Designing a minibinder for a cytochrome c domain-containing protein

The starting design is a helical minibinder of 81 residues. It lays its second and third helices against a helical surface of the target, a cytochrome c domain-containing protein from Pseudomonadota.

Target sequence: MSVQFLIRFLTLTVLVAQGAYAQPALLQARSSGEQVYQKVCIACHDSGVAHAPKLGDRTAWAPLIAEGQHVLTGHAWVGVRAMPARGGSAELSLVDFSRAVAFMARSSGANWQDPDAKLLFKIVHEADKRLVQSINEQKAMQRELHRIAKPTR

Starting binder: SEQDDIDEAEFKEVFEEYMHFMRMLRALQQSGKDDEETEEKIAELQRKIHAKADEMEEMFRKNPKLAELFFRLAAEEAAAQ

The predicted pose of the binder on its target:
């Protein structure tokens, strides 16, 4: 087994295990927020499918914008309500996704700019907090199912 | 600058503690263990990770350049692992 093969194998396993901070592909800025919107987000956010807030609908966006940029972006990245994680595209980088959120919010009443390094860190940190909370909620539901499924005797 | 060098040295120490907890968390999650003791250790590590992240956010407030350093160091960690 060559050294290059071992290096590729180790790098792959580390990237999977390190989360978003250590995933270089997730941090690449390949597209503008508008380009990401046009490719991915438009499917739901143009027509309002599944109660998705429509681009430009200031009334629908106002409470979302009020949550704050890092909170809204972080929760949307993990998936919230009817919106799937990463907007339904596993290939979106966090940076590109964040730019799409900023674009949509900016088009809908906010003055949000593309995130810098500080805001990206806050987004990832908030997303991790939300993911932990979601996992704990699922574990609690699983424990409830186990109590219901077990006969008392 | 000299202040930036001092700030970076202090930040790297906090970053190493953060990464230490992250590596421990990864190891527990990859172990496949599902018992109560392991779940408690995972929850404790998550709290420590979040506390270190809060500490780093405070450092970013004082010196915004450190946020870019965070992402550089994290990328180096991934490449070395």
């Amino acid at each position: 087994m060559s050294v290059q093969f071992l290096i590729r194998f180790l790098t792959l396993t580390v990237l999977v295990a390190q989360g978003a901070y250590a995933q270089p592909a997730l941090l690449q800025a390949r597209s503008s927020g508008e380009q990401v919107y046009q490719k991915v987000c438009i499917a739901c956010h143009d027509s309002g499918v599944a109660h998705a807030p429509k681009l430009g609908d200031r009334t629908a966006w106002a409470p979302l914008i009020a949550e704050g940029q890092h909170v809204l972006t972080g929760h949307a990245w993990v998936g919230v309500r009817a919106m799937p994680a990463r907007g339904g595209s596993a290939e979106l980088s966090l940076v590109d996704f964040s730019r799409a959120v900023a674009f949509m919010a900016r088009s809908s009443g906010a003055n949000w700019q593309d995130p810098d390094a500080k805001l990206l860190f806050k987004i990832v940190h908030e997303a991790d907090k939300r993911l932990v909370q979601s996992i704990n909620e699922q574990k609690a539901m699983q424990r409830e199912l186990h109590r219901i499924a077990k006969p008392t005797r | 600058s000299e202040q930036d060098d001092i700030d970076e040295a202090e930040f790297k120490e906090v970053f190493e503690e953060y990464m230490h907890f992250m590596r421990m968390l990864r190891a527990l999650q990859q172990s496949g263990k599902d018992d109560e003791e392991t779940e408690e250790k995972i929850a404790e590590l998550q709290r420590k990770i979040h506390a270190k992240a809060d500490e780093m956010e405070e450092m970013f407030r004082k010196n915004p350049k450190l946020a870019e350093l965070f992402f550089r160091l994290a990328a180096e960690e991934a490449a070395a692992q």

Binder residues A53, M56, E57, F60, F70 and F71 gather around the target's F121. To one side, binder A67 rests on target A117 and K118. To the other, binder H50 and D54 make polar contacts, and Q46 reaches target V132.

All structures and effects described here are predictions, untested by experiment. Mutations are always in the binder, and each design is compared with the reference, meaning the best design so far.

1. Will the target be bound less tightly after Q46L and E57D? Yes, far less tightly, the prediction says. In the reference, these second-helix residues touch target V132 and F121, respectively, but the variant cannot be placed reliably. The shorter aspartate may fall short of F121, although either mutation could be responsible.

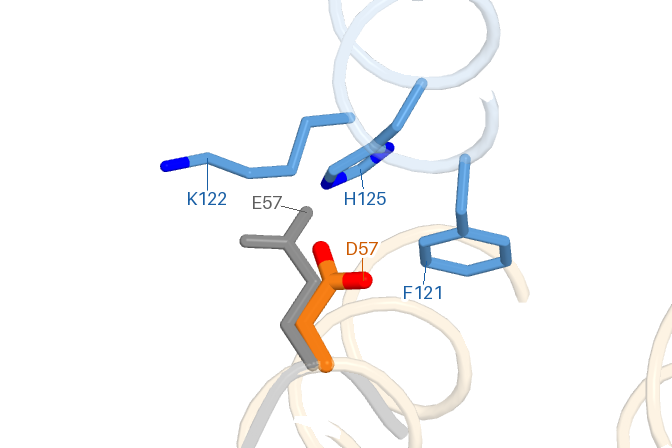
E57D is overlaid on the earlier pose near target F121, K122 and H125, with the old side chain gray, the new one orange and target residues blue. The close-ups each come from a single predicted structure, whose polar contacts are dashed; the discussion ignores those that don't recur across predictions.

2. Could you say whether the binder attaches better after F60M? No, it is predicted to attach far less well. The ring of F60 lies against target F121, and with methionine no convincing complex emerges. A flexible chain is probably a poor substitute for that broad aromatic surface.

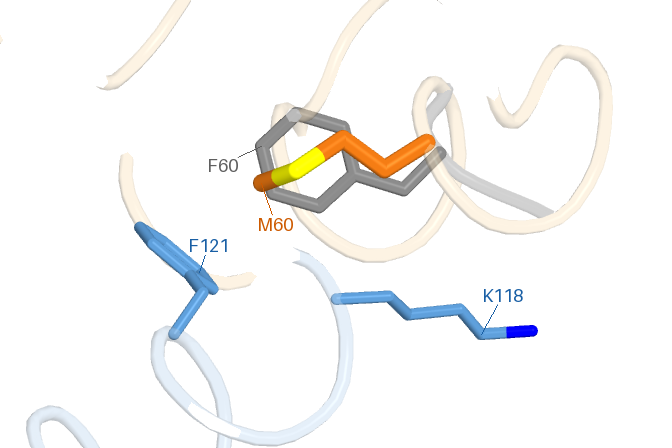
F60M is overlaid on the earlier pose beside target K118 and F121.

3. Is D54Y beneficial, detrimental or neutral? Strongly detrimental, as modelled. D54 hydrogen-bonds to target H125 and forms a salt bridge with K129, whereas the variant's placement is uncertain. Tyrosine removes the negative charge and adds bulk, either of which could matter.

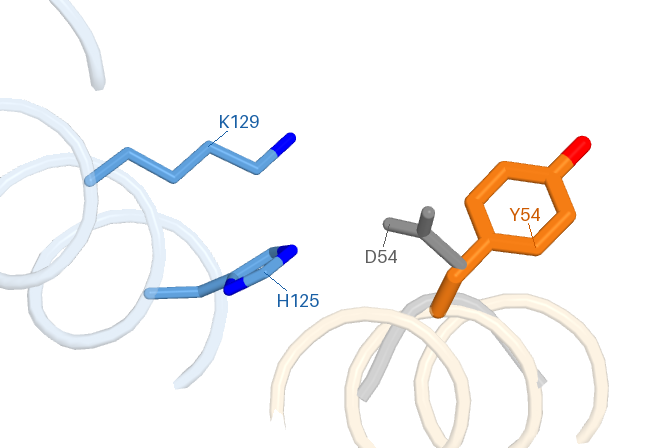
D54Y is overlaid on the earlier pose beside target H125 and K129.

4. What happens to binding if we go with A53T? Predicted binding gets much weaker. A53 nestles against target F121 and H125, and the variant finds no dependable fit. Threonine branches right next to the backbone, which may crowd this spot or strain the helix.

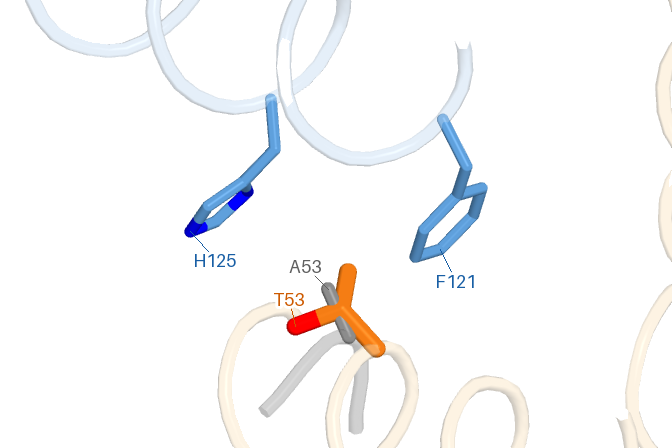
A53T is shown with target F121 and H125.

5. What would you expect D5A to do to the strength of binding? Probably strengthen it, according to the prediction. Neither residue at this first-helix position keeps contact with the target. The binder shifts, and its H50 leaves target V132, but the contacts do not explain the gain. D5A is carried forward into the new reference.

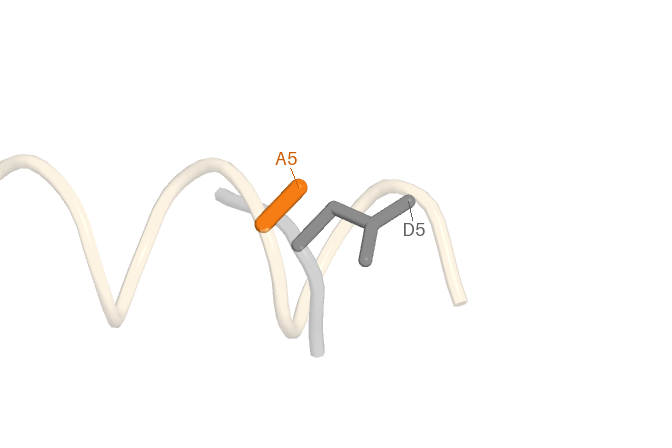
D5A is shown with no target residue near enough to draw.

6. Would you expect F71R to destabilise the complex? Yes, it is predicted to be greatly destabilised. From the third helix, F71 presses on target A117, L120 and F121. Arginine yields no trustworthy arrangement, plausibly because this nonpolar patch offers its charge no partner.

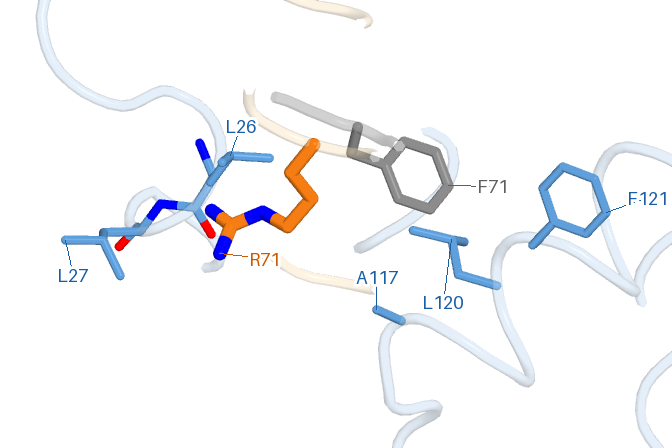
F71R is overlaid on the earlier pose among target L26, L27, A117, L120 and F121.

7. Will the target be held less tightly after E57I? Yes, the computed hold is far looser. E57 lies along target F121 and K122, while the variant has no clear position. Glutamate's reach and its charge near a lysine may both count, and isoleucine offers neither.

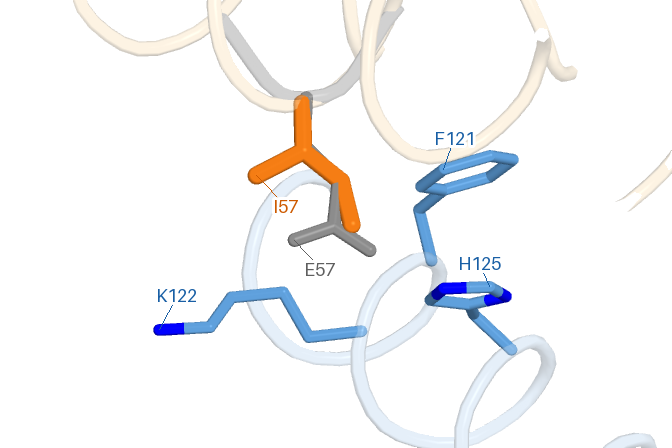
E57I is shown with target F121, K122 and H125.

8. Can you tell whether the binder attaches better after F70M? No, the modelled attachment is much poorer. F70 meets target F121 from the third helix, and methionine leaves the complex poorly defined. As at binder position 60, a flat ring may suit this neighbour better than a flexible chain.

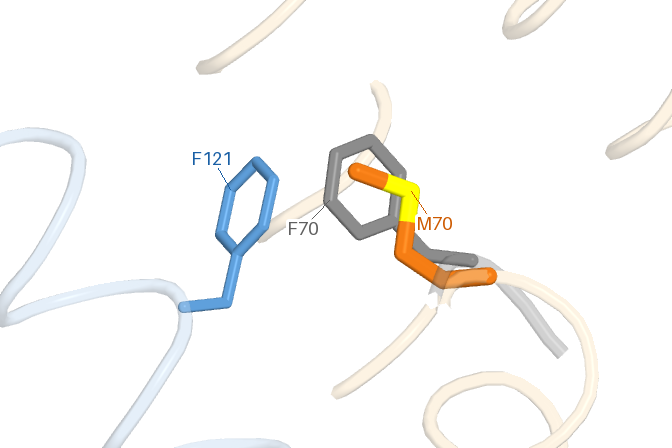
F70M is overlaid on the earlier pose beside target F121.

9. Which word fits F71Y: beneficial, detrimental or neutral? Detrimental, by a wide predicted margin. Tyrosine adds only a hydroxyl to the ring that touches target A117, L120 and F121, yet no reliable fit remains. As with arginine, burying a polar group here appears costly.

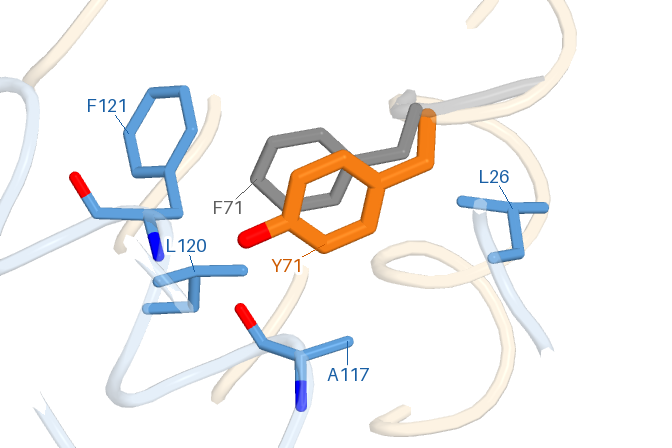
F71Y is overlaid on the earlier pose among target L26, A117, L120 and F121.

10. What becomes of binding with E58A? It is predicted to weaken sharply. Neither glutamate nor alanine at this second-helix position touches the target consistently. The binder sits differently afterwards, but no direct contact accounts for the loss.

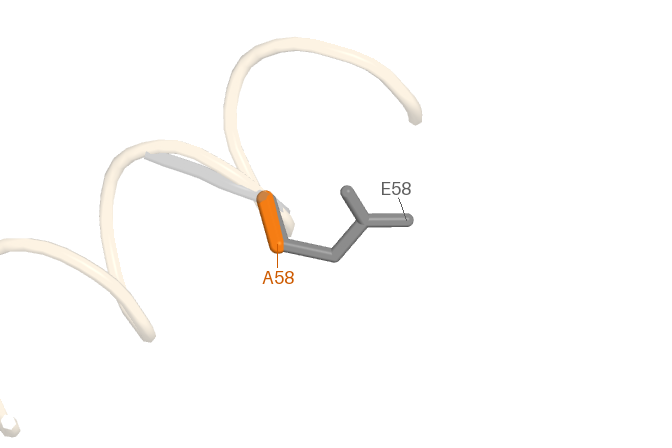
E58A is shown with the old binder laid onto the new pose and no target residue close enough to draw.

11. What, if anything, should Q46N do to binding strength? The expectation is that it weakens it considerably. Asparagine still touches target V132, as glutamine does, but the binder moves and its F60 loses contact with target K118. Keeping a shorter side chain on V132 may compromise the fit elsewhere.

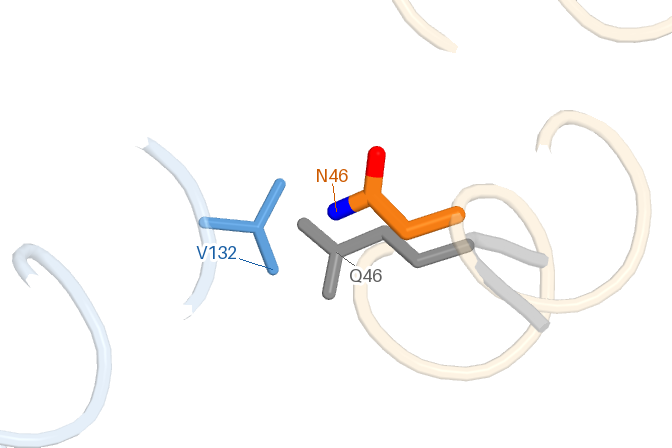
Q46N is shown with target V132.

12. Is A53V likely to destabilise the complex? Yes, severely, in the prediction. Alanine's fit against target F121 and H125 gives way to an uncertain placement. Valine is nonpolar but shaped like threonine, which suggests that branching near the backbone is their shared problem.

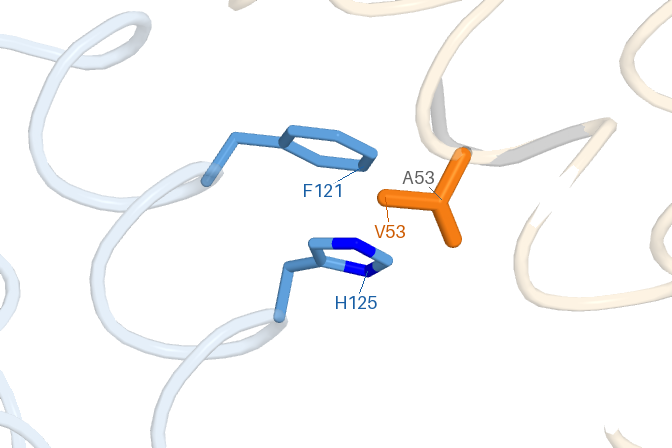
A53V is overlaid on the earlier pose beside target F121 and H125.

13. Will the target be bound less tightly after Q46A? Yes, much less tightly, as computed. Glutamine reaches target V132, while the alanine variant cannot be positioned with confidence. Together with Q46N, this suggests that side-chain length matters here.

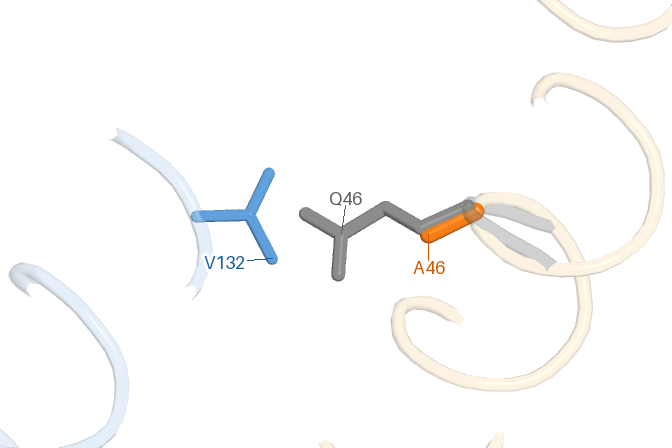
Q46A is overlaid on the earlier pose beside target V132.

14. Would you say the binder attaches better after E39Y? No, it is expected to attach far less well. In the reference, E39 on the second helix forms a salt bridge with target R143. The variant has no dependable orientation, perhaps because neutral tyrosine cannot replace that charge pair.

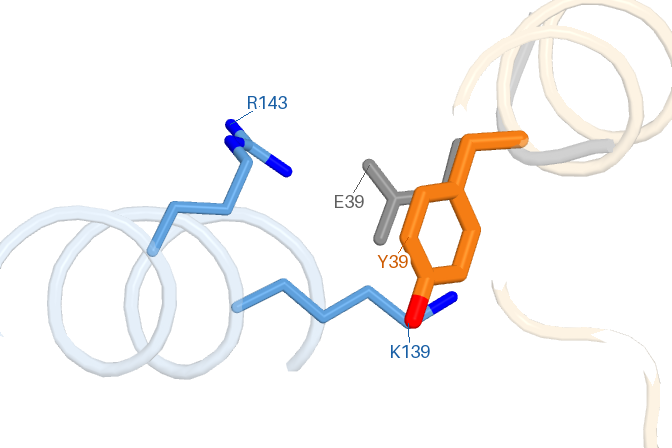
E39Y is overlaid on the earlier pose near target K139 and R143.

15. Are A53V and F70Y together beneficial, detrimental or neutral? The prediction is strongly detrimental. V53 keeps alanine's contacts with target F121 and H125, and Y70 stays on F121 while adding a hydrogen bond to H125. However, the binder shifts, and its H50 loses a hydrogen bond to target D128. Valine already fares badly alone, so tyrosine's own effect is unclear.

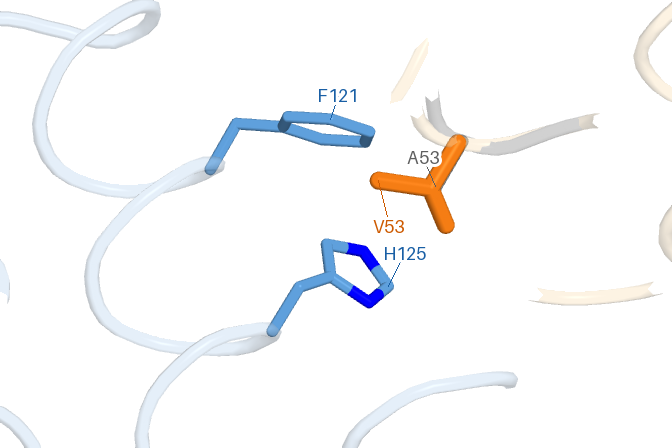
A53V is shown near target F121 and H125, with the old binder laid onto the new pose.

16. What happens to binding if we go with R61E and F70H? Predicted binding improves. R61 only grazes target K118, a like charge, whereas E61 rests against it and forms a salt bridge. H70 keeps a ring on target F121 as the binder resettles. The charge reversal is a plausible explanation, but neither mutation is tested alone. Both join D5A in the reference.

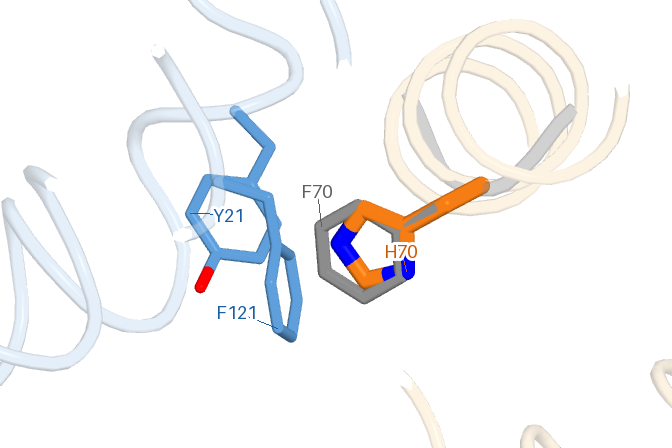
F70H is shown near target Y21 and F121, with the old binder laid onto the new pose.

17. What would you expect A74L to do to binding strength? Probably weaken it a great deal, going by the prediction. A74, on the third helix, has no lasting target contact, and the leucine variant lacks a credible placement. There may be too little room, but the contacts do not settle this.

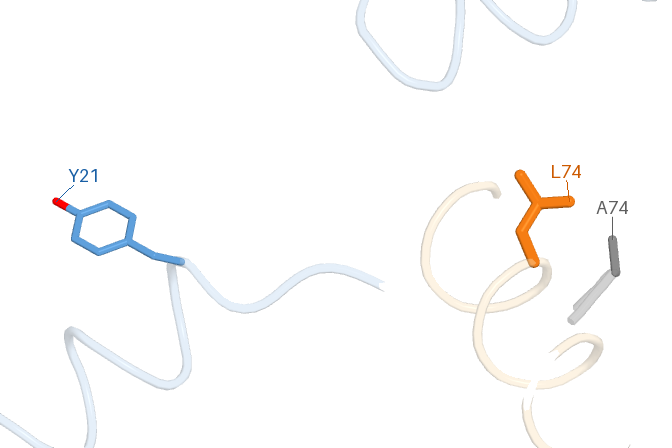
A74L is shown with target Y21.

18. Would you expect A53M to destabilise the complex? No, it is predicted to be stabilised. Methionine retains alanine's contacts with target F121 and H125 and also reaches V124. The binder shifts, and its E57 takes over from D54 in hydrogen-bonding to target H125. An unbranched chain can presumably extend where threonine and valine fit poorly, although those are tested in earlier references. A53M is kept.

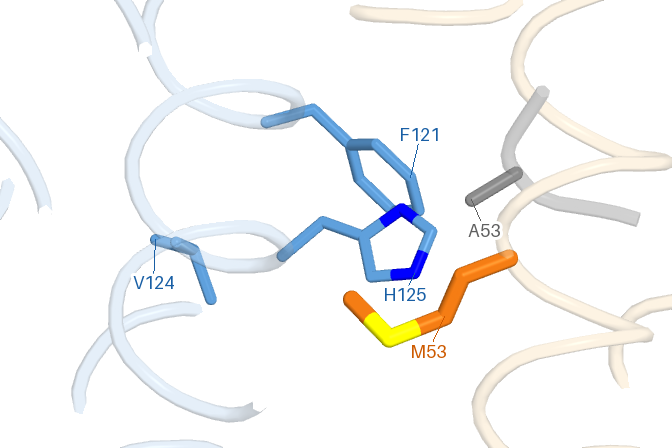
A53M is shown with target F121, V124 and H125.

The best design overall carries D5A, A53M, R61E and F70H, and it is predicted to bind far better than the start, with a confidently modelled interface.

Final binder: SEQDAIDEAEFKEVFEEYMHFMRMLRALQQSGKDDEETEEKIAELQRKIHAKMDEMEEMFEKNPKLAELHFRLAAEEAAAQ

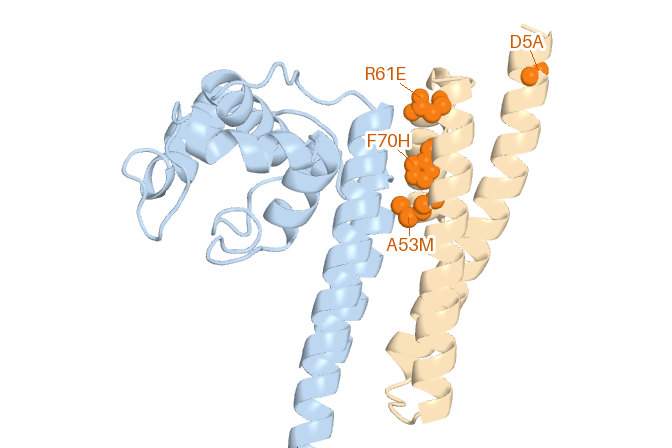
The final complex is shown with the target pale blue, the binder pale orange and the side chains that differ from the start as orange spheres.

The predictions favor a binder that closely surrounds target F121. That means phenylalanine at binder positions 60 and 71, a long, unbranched methionine at 53, glutamate at 57 and a ring at 70, where histidine serves when accompanied by E61. Binder M56 and A67 complete the patch, although neither is varied.

Around this core, they favor polar side chains with suitable reach and charge: binder E61 facing target K118, binder H50 bonding to target D128, and binder Q46 on target V132. They also prefer glutamate at binder positions 39 and 58 and alanine at 5 and 74, although none of these makes a steady contact in the final complex.

The changes they disfavor are branching next to the backbone at 53, a polar group at 71, methionine in place of the rings at 60 or 70, a shorter side chain at 46, isoleucine at 57, and tyrosine in place of the acids at 39 or 54.